The target was a bacterial DNA cytosine methyltransferase, and the binder was a 79-residue minibinder.
Target sequence: MKAVELYAGAGGMSLGLRRAGFDVIRAYDHMQCAVDIYNRNIGYHAVLADLGDIASIAPEISKLRPDLIVGGPPCQDFSSAGARVEGERANHTKIFAVYVCAAAPEWFLMENVRRAQNSAAWAEARQMLVNAGYGLTQL
Starting binder sequence: DDDDFSFNREEFRELLKKAEKAENPEDFDVEELKKAIEKIGRNFGIGPKGDIDDEKTRRQFRQLLRFLIYYLFGLAENQ

In silico complex, binder last:
């Protein structure tokens, strides 16, 4: 299966994907240092991107025709704690669902922190995915 | 207060053995996997487009479950 990874970081999830026989064809992260580490250690398919720029990036992902979109919206992208950090996590949870709906892969897999399972953002993202015809198994 | 992030390496090694032998999604101990994910403070949402009723979709789901175990095992080994 061809996989596109969102919020890839340094590539920990990509290693597990490769071991399981997935072909990770593109990875996105907004931090240059993470992209550099990924491309050094995992593969040369990580791209620096702000995934909030949906208009620019969603068409690129759709052209790749991924079988799977996988990712974990960031939970600790900022040094300071508080409402801003929670707002960014909530925003990117919904953005992940937008990319899934736009590219329409056969599968999605989203990682989140356990405490977010009852959040409004998670409920919204789930509803978007269900409305687009996706099933949902929660682990 | 999420200070219970330690993995039981032997528990994950048994999960890994089961994952490598699994031919069907039902061969995975999903409840054991859920507990392991909770211990690391994570949650995963997995969804096919449509139902998991055909042989192709079932094989793909098995592959995703193997991925999760490999990912979790990799986290445990890098600690």
């Amino acid at each position: 299966m061809k996989a596109v990874e969102l919020y890839a970081g340094a590539g920990g999830m990509s290693l597990g994907l490769r071991r399981a026989g997935f072909d990770v064809i593109r990875a996105y992260d907004h931090m240059q240092c993470a992209v550099d580490i990924y491309n050094r250690n995992i593969g040369y398919h990580a791209v620096l991107a702000d995934l909030g720029d949906i208009a620019s990036i969603a068409p690129e992902i759709s052209k790749l025709r991924p079988d799977l979109i996988v990712g974990g919206p960031p939970c600790q992208d900022f040094s300071s704690a508080g409402a801003r950090v929670e707002g960014e996590r909530a925003n990117h949870t919904k953005i992940f669902a937008v990319y899934v709906c736009a590219a329409a892969p056969e599968w999605f897999l989203m990682e989140n922190v356990r405490r977010a399972q009852n959040s409004a953002a998670w409920a919204e993202a789930r509803q978007m995915l269900v409305n687009a015809g996706y099933g949902l198994t929660q682990l | 207060d999420d200070d219970d992030f330690s993995f039981n390496r032997e528990e994950f090694r048994e999960l890994l053995k089961k994952a490598e032998k699994a031919e069907n999604p039902e061969d995975f101990d999903v409840e054991e996997l859920k507990k392991a994910i909770e211990k690391i403070g994570r949650n995963f949402g997995i969804g096919p487009k449509g139902d998991i009723d055909d042989e192709k979709t079932r094989r793909q789901f098995r592959q995703l479950l193997r991925f999760l175990i490999y990912y979790l095992f990799g986290l445990a080994e890098n600690q």
Every structure and every binding effect described here was computed; none was measured.

The first design changed four binder residues: K34M, R42A, F44M and Q60L. In the parent, Lys34 on helix 2 lay against target Leu139. On strand 1, Arg42 formed a salt bridge with target Glu111, while Phe44 covered Leu109 and Glu111 and paired through its backbone with Leu139. Gln60 on helix 3 touched target Met1 and Trp107 and hydrogen-bonded to Glu106 and Trp107. The new design was far inferior by the score, and the parent stayed. The model could not settle on a dependable placement for it, so there were no new contacts to read. Losing the charge of Arg42 and the polar group of Gln60 may have contributed, but the four replacements cannot be separated.

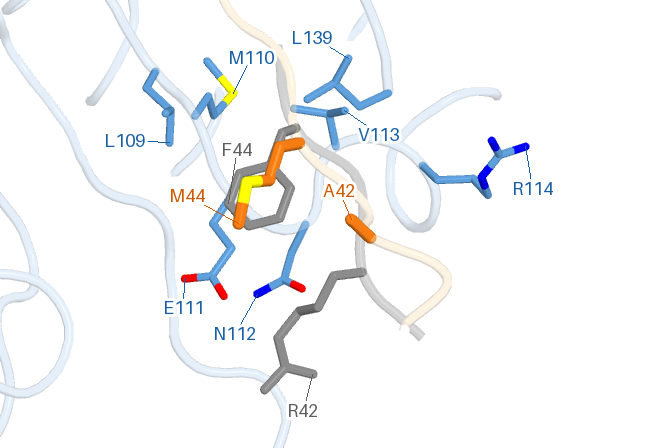
Close-up of F44M and R42A beside target Leu109, Glu111 and Leu139, with the old side chains gray, the new ones orange and the target's residues blue. Here and below, any dashes link polar atoms that lie close in one sampled model; the discussion ignores those that don't recur across predictions.

The next design carried L16H, L33A, K49I and L68K. Binder Leu16 (helix 1) and Leu33 (helix 2) made only marginal contact with target Arg19 and Leu139. Lys49, in the loop after strand 1, lay against Glu106 and Tyr134 and shared a backbone hydrogen bond with Glu106. Leu68 on helix 3 rested on Leu109. The model predicted a large loss, and the parent was kept. Again no trustworthy pose emerged. A plausible factor was the charge of Lys68 where a nonpolar side chain had met Leu109, though this was not isolated.

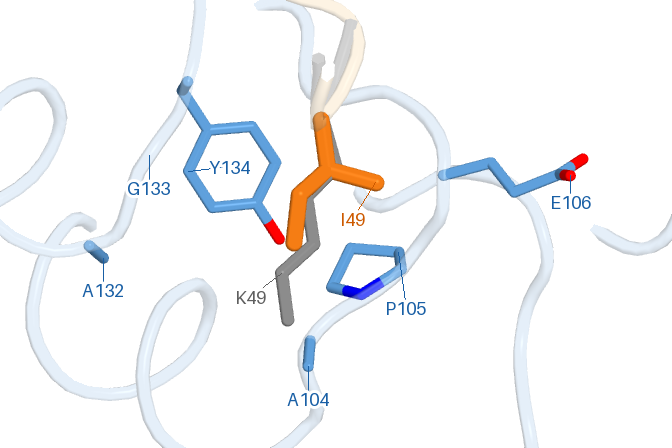
Close-up of K49I near target Glu106 and Tyr134.

A third design combined E38Q, N43V, F44I and G45R. Glu38 on binder helix 2 had lain against target Arg114. On strand 1, Asn43, Phe44 and Gly45 paired through their backbones with Asn112, Leu139 and Met110, and Phe44 also covered Leu109 and Glu111. Predicted binding was essentially unchanged, so none of the four was carried forward. All the backbone pairing survived, and Gln38 and Ile44 kept the old contacts. Val43 added contact with Asn112, Arg114, Gln117 and Gln138. Arg45 reached Gln117, Trp122, Leu136 and Gln138 and gained several hydrogen bonds. The contacts do not explain why so many additions brought no predicted gain.

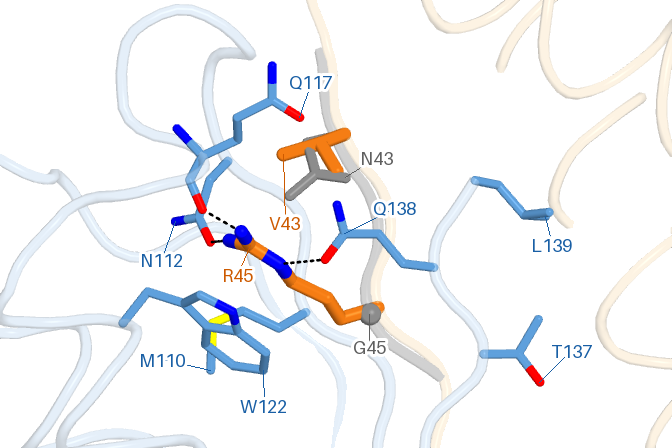
Close-up of G45R and N43V with target Asn112, Gln117, Trp122 and Gln138.

Then came E20Q, L33N and G47F. Glu20 on binder helix 1 had formed a salt bridge with target Arg19, Leu33 had grazed Leu139, and Gly47 on strand 1 had shared a backbone hydrogen bond with Phe108. By the model, this design was much less likely to bind, and the parent remained. Its pose was too uncertain to interpret. The bulk of phenylalanine where glycine had no side chain may have been hard to fit, while Gln20 gave up the charge that had met Arg19.

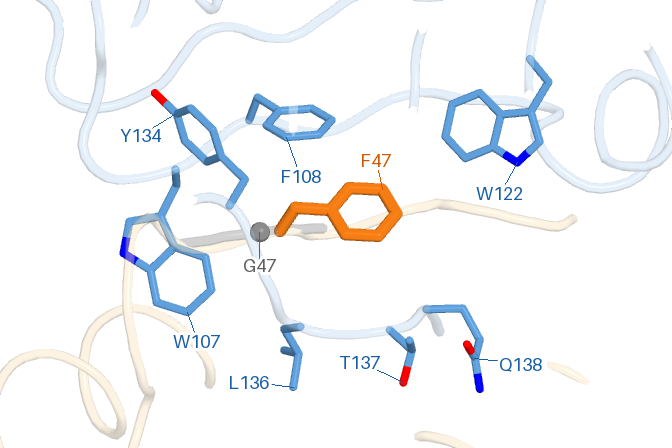
Close-up of G47F near target Phe108, Leu136 and Gln138.

Another design held L16H, E38D and F67M. The first two positions faced target Arg19 and Arg114. Phe67, on binder helix 3, filled a patch formed by Met13, Gly16, Leu17 and Leu109. The score put this design level with the parent, which was retained. His16 hydrogen-bonded to Arg19, and Asp38 formed a salt bridge with Arg114. Met67 lost Met13 but reached Ala20, while Gln60 lost its bond to Glu106. Methionine is also nonpolar, which may be why the patch tolerated it here.

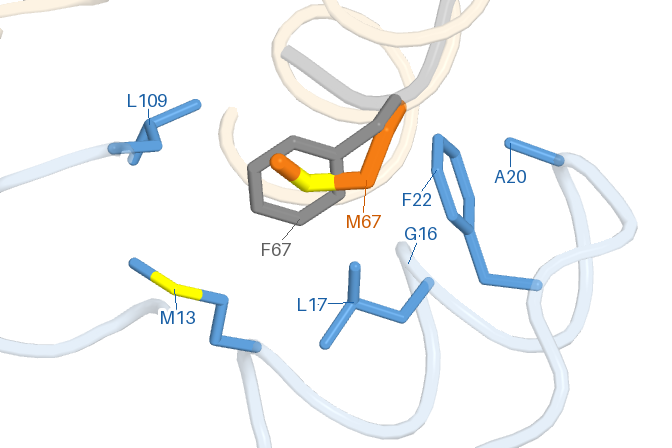
Close-up of F67M against target Met13, Gly16, Leu17 and Leu109.

The following design trimmed four nonpolar binder residues: F44A, I46V, L65A and F67V. Phe44 and Phe67 had the contacts already described. Ile46 on strand 1 covered target Trp107 and Leu109 and paired with Thr137, and Leu65 on helix 3 brushed Leu139. This was predicted to diminish binding strongly, and the parent stood. Ala44 kept only its backbone pairing, and Val67 held Leu17 and met Phe22 but lost Met13, Gly16 and Leu109. Val46 kept its contacts. The likely cost was lost nonpolar surface, shared among the replacements.

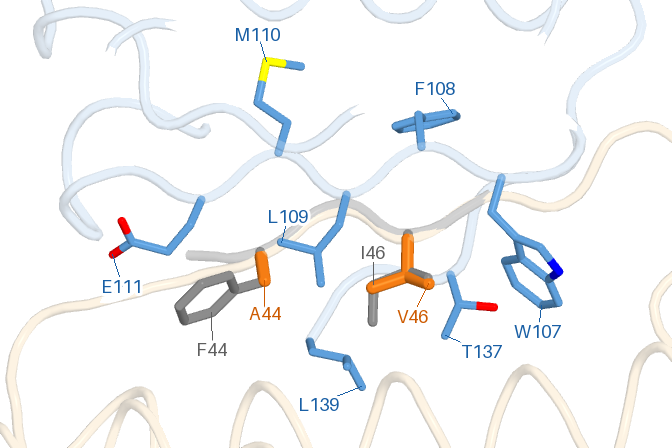
Close-up of I46V and F44A with target Trp107, Leu109 and Glu111.

Next, F44I, P48T and L64V were combined. Pro48, at the end of strand 1, touched target Trp107 and Gly135 and paired with Gly135. Leu64 on helix 3 touched Phe22, Leu68 and Trp107. The design was superior by the score and became the new parent, carrying Ile44, Thr48 and Val64 forward. Ile44 kept the contacts of Phe44. Thr48 gained a side-chain hydrogen bond to the backbone of Glu106, while Val64 kept only Trp107. The salt bridge from Lys56 to Glu106 disappeared, so the gain was not a matter of more contacts everywhere. The polar group of threonine may have helped, but no single replacement could be credited.

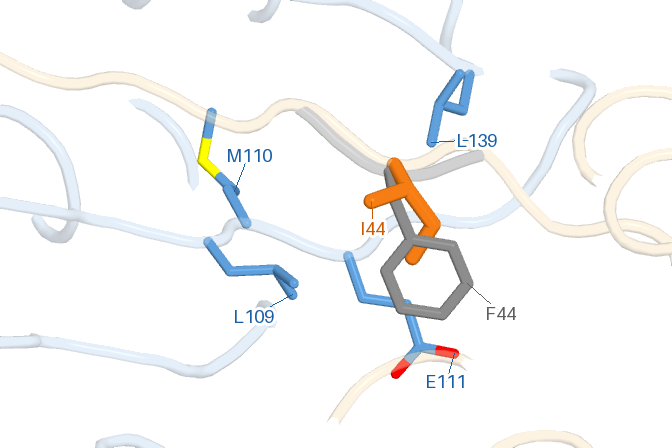
Close-up of F44I beside target Leu109, Glu111 and Leu139.

On this parent, a design introduced Q60E, F67Y, L68F and Y70V, all on binder helix 3. Gln60 touched target Met1 and Trp107, Phe67 sat among Met13, Gly16, Leu17, Phe22, Val70 and Leu109, Leu68 met Leu109, and Tyr70 covered Gly16, Arg19 and Ala20. A large predicted loss followed, and the parent was unchanged. Glu60 and Phe68 kept their contacts, Tyr67 lost Met13, and Val70 lost Ala20. The salt bridge from Glu20 to Arg19 went too, as did Tyr71's contacts with Glu111. The added hydroxyl of Tyr67 may have suited its nonpolar surroundings poorly.

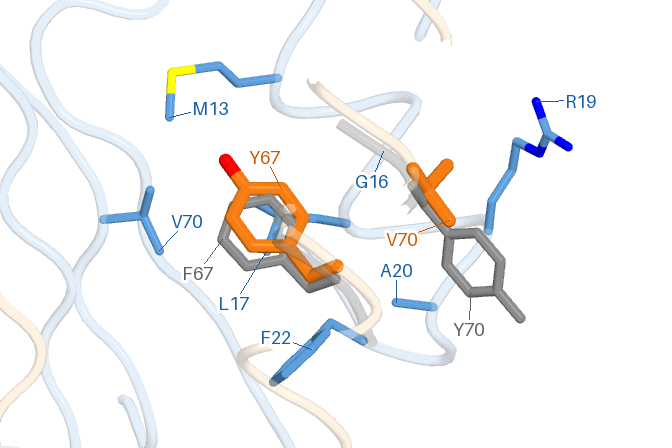
Close-up of F67Y and Y70V with target Met13, Leu17, Arg19 and Ala20.

T57N, Y70L and Y71F formed the next design, again on helix 3. Thr57 touched target Trp107. Tyr71 lay on Gly12, Met13 and Glu111 and hydrogen-bonded to Glu111. The result was inferior by the score, and the parent was kept. Asn57 still met Trp107, Leu70 lost Gly16, and Phe71 lost Glu111 altogether. Leucine lacks an aromatic ring and phenylalanine a hydroxyl, so either change could have contributed.

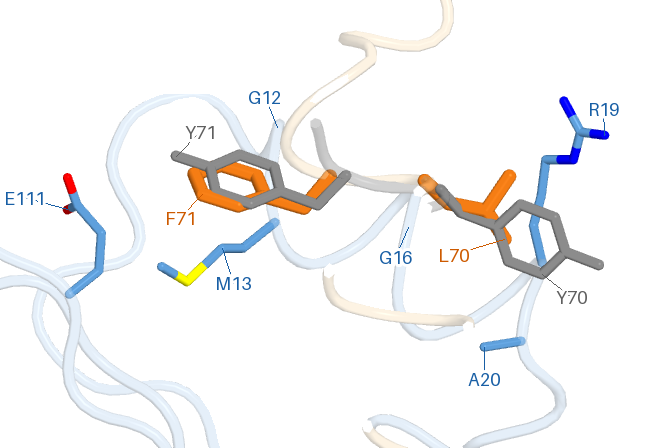
Close-up of Y71F and Y70L with target Met13, Gly16, Arg19 and Glu111.

Another design brought together L16E, G41M and F61Y. Leu16 grazed target Arg19, Gly41 in the loop before strand 1 shared a backbone hydrogen bond with Arg114, and Phe61 on helix 3 lay on Trp107. The model rated it less likely to bind, so the parent stayed. Glu16 gained a salt bridge with Arg19 and Tyr61 kept Trp107, but Met41 lost the backbone bond. A side chain where glycine had none may have disturbed that loop.

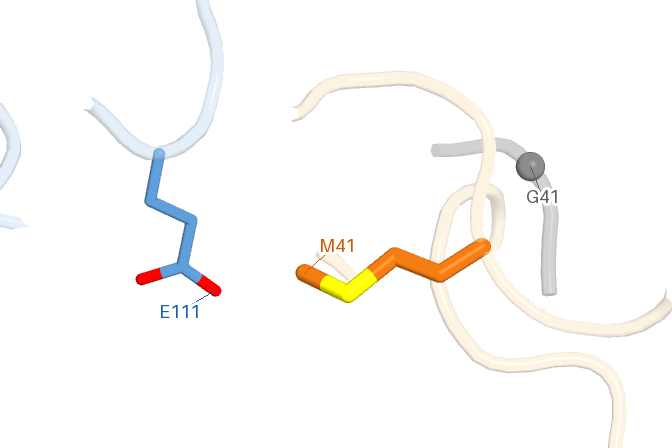
Close-up of G41M near target Glu111, with the old binder laid onto the new pose.

I37S, E38I and R42Q were tried together next. Ile37 on binder helix 2 covered target Leu139, Glu38 touched Arg114, and Arg42 held its salt bridge with Glu111. There was a predicted loss, and the parent was retained. Ser37 exchanged Leu139 for a hydrogen bond to Arg114, Ile38 still touched Arg114, and Gln42 lost the salt bridge but stayed against Glu111. Small, polar serine probably replaced nonpolar Ile37 poorly, though the lost charge at 42 could also have mattered.

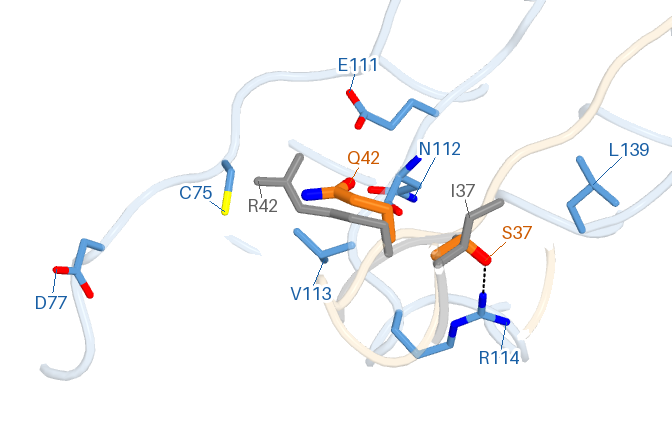
Close-up of R42Q and I37S with target Glu111, Arg114 and Leu139.

The design after that held L33I, I37E, Q60R and V64S. Leu33 and Ile37 both met target Leu139, Gln60 touched Met1 and bonded to Trp107, and Val64 lay on Trp107. It scored far below the parent, which remained. Ile33 lost steady contact, and Glu37 made only marginal contact. Arg60 kept Trp107 but lost Met1 and the hydrogen bond, while Ser64 kept Trp107. Lys34, Thr57 and Glu20 also lost contacts. A charge at 37, beside nonpolar Leu139, was one likely problem among several.

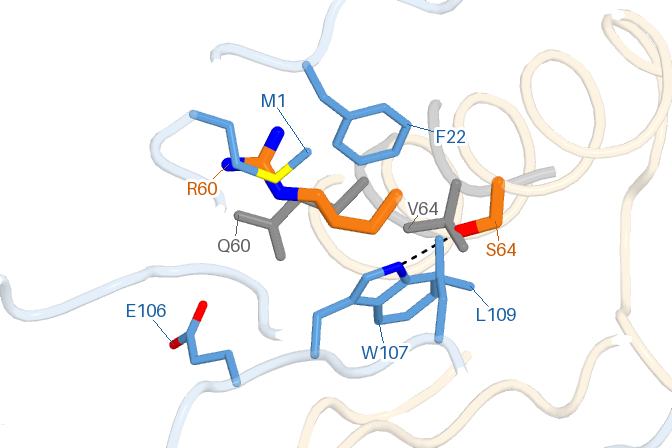
Close-up of Q60R and V64S with target Met1, Glu106 and Trp107.

I44W, I46M, G47Y and R66L came next. The three strand residues had the contacts already described, and Arg66 on helix 3 only grazed target Ala20. Binding was predicted to weaken greatly, and the parent was unchanged. Trp44 added Met13, Met46 gave up Trp107 for Leu139, and Tyr47 met Phe108, all with their backbone pairing intact. Added bulk along the strand may have been hard to accommodate despite these contacts.

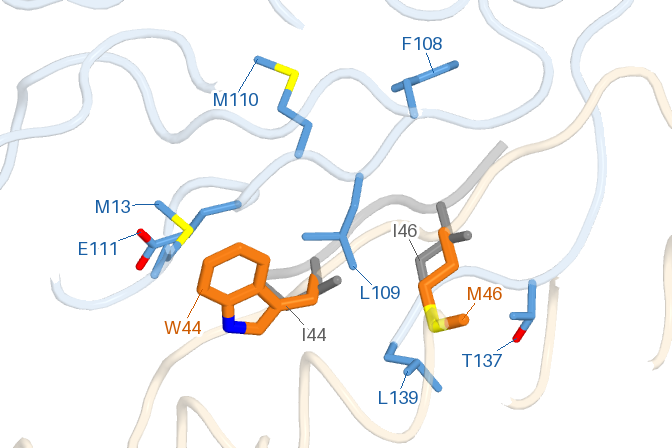
Close-up of I44W and I46M with target Met13, Leu109 and Leu139.

A design with L16Q, I37M and K49S followed. The old residues met target Arg19, Leu139 and Tyr134 respectively, and Lys49 also paired with Glu106. The score was inferior, leaving the parent in place. Gln16 and Ser49 kept their contacts, but Met37 lost Leu139. Leu68 also lost Leu109, and Glu20 lost its salt bridge. Methionine is nonpolar too, so polarity does not explain the loss at 37.

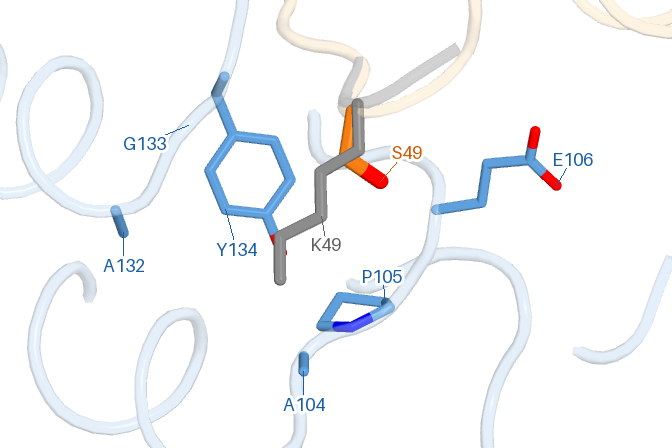
Close-up of K49S near target Glu106 and Tyr134.

E38Q, K39S, N43V and G45V made up another design. Glu38 touched target Arg114, Lys39 on helix 2 touched nothing, Asn43 met Trp122, and Gly45 offered only its backbone bond to Met110. This was predicted to boost binding, and all four replacements passed into the new parent. Gln38 lost its contact. Val43 now met Asn112, Arg114, Gln117, Trp122 and Gln138, and Val45 covered Phe108, Met110, Trp122, Leu136 and Gln138. Added nonpolar surface near Trp122 and Leu136 was the likeliest source of the gain, though it was not isolated. Tyr71 lost its hydrogen bond to Glu111, so that bond was not essential.

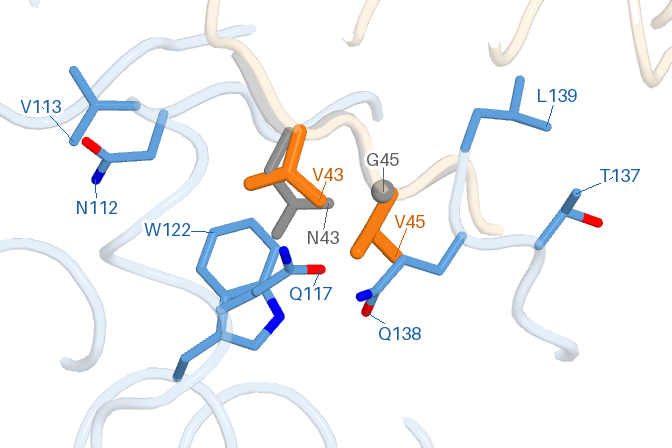
Close-up of N43V and G45V with target Gln117, Trp122 and Gln138.

E10K, E14K and Q60E were then combined. Glu10 and Glu14 on helix 1 had no target contact, and Gln60 touched Met1 and Trp107. The model saw no real difference, and the parent stayed. The lysines also touched nothing, and Glu60 kept its predecessor's contacts, which fits the flat result.

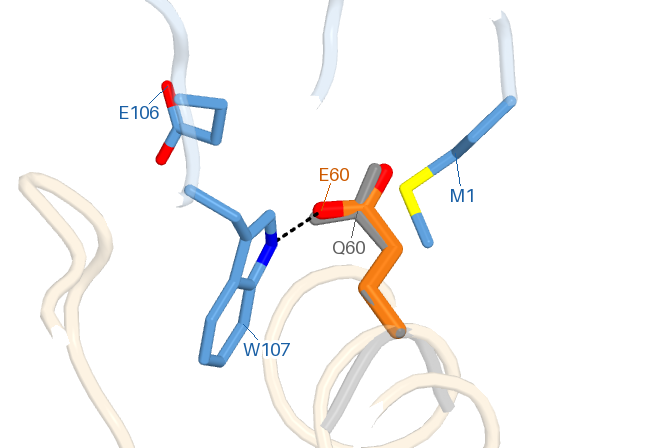
Close-up of Q60E with target Met1, Glu106 and Trp107.

R42Y, T48V and Q60E formed the next design. Arg42 paired with target Glu111, Thr48 bonded to the backbone of Glu106, and Gln60 sat on Met1 and Trp107. Predicted binding held level, and the parent was not replaced. Tyr42 kept Glu111 without the salt bridge, Val48 lost the side-chain bond but kept Trp107, and Glu60 came close to the like charge of Glu106. Tyr71 regained its bond to Glu111, which may have offset some of these losses.

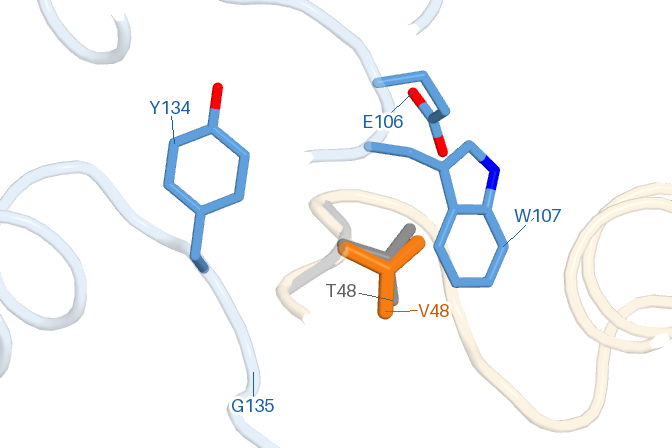
Close-up of T48V with target Glu106, Trp107 and Gly135.

The best design overall was the one that added E38Q, K39S, N43V and G45V to F44I, P48T and L64V.
Final binder sequence: DDDDFSFNREEFRELLKKAEKAENPEDFDVEELKKAIQSIGRVIVIGTKGDIDDEKTRRQFRQVLRFLIYYLFGLAENQ

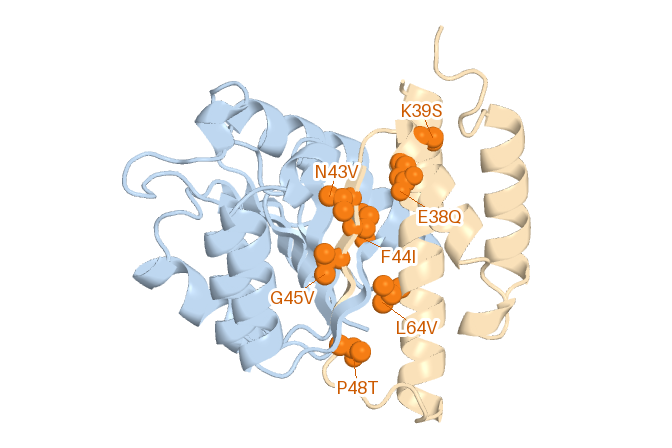
The whole final complex, target pale blue and binder pale orange, with the side chains that differ from the start as orange spheres.

The predictions favor a binder whose strand, residues 43 to 48, pairs with the target's exposed strand edges. Within it, they favor valine at 43 and 45, isoleucine at 44 and 46, and glycine at 47, where both large aromatics appeared in far worse designs. Position 48 accepted threonine or valine. Ile37 is worth keeping against Leu139, since serine, glutamate and methionine all appeared in losing designs, and so is Gly41. On helix 3, Trp107 wants the contacts made by Thr57, Gln60, Phe61 and Val64, with glutamate tolerated at 60 in two level designs. Phe67 suits the nonpolar patch around Leu17 and Leu109; methionine passed once, while valine and tyrosine came with large losses. Tyr70 and Tyr71 are best left aromatic and intact. Acidic Glu20 suits Arg19, whereas the salt bridge at 42 looks helpful but dispensable. What to avoid is bulk at the glycines of 41 and 47, charge against Leu139 or Leu109, and wholesale trimming of nonpolar side chains. Most of these lessons come from replacements made together, so each deserves testing alone.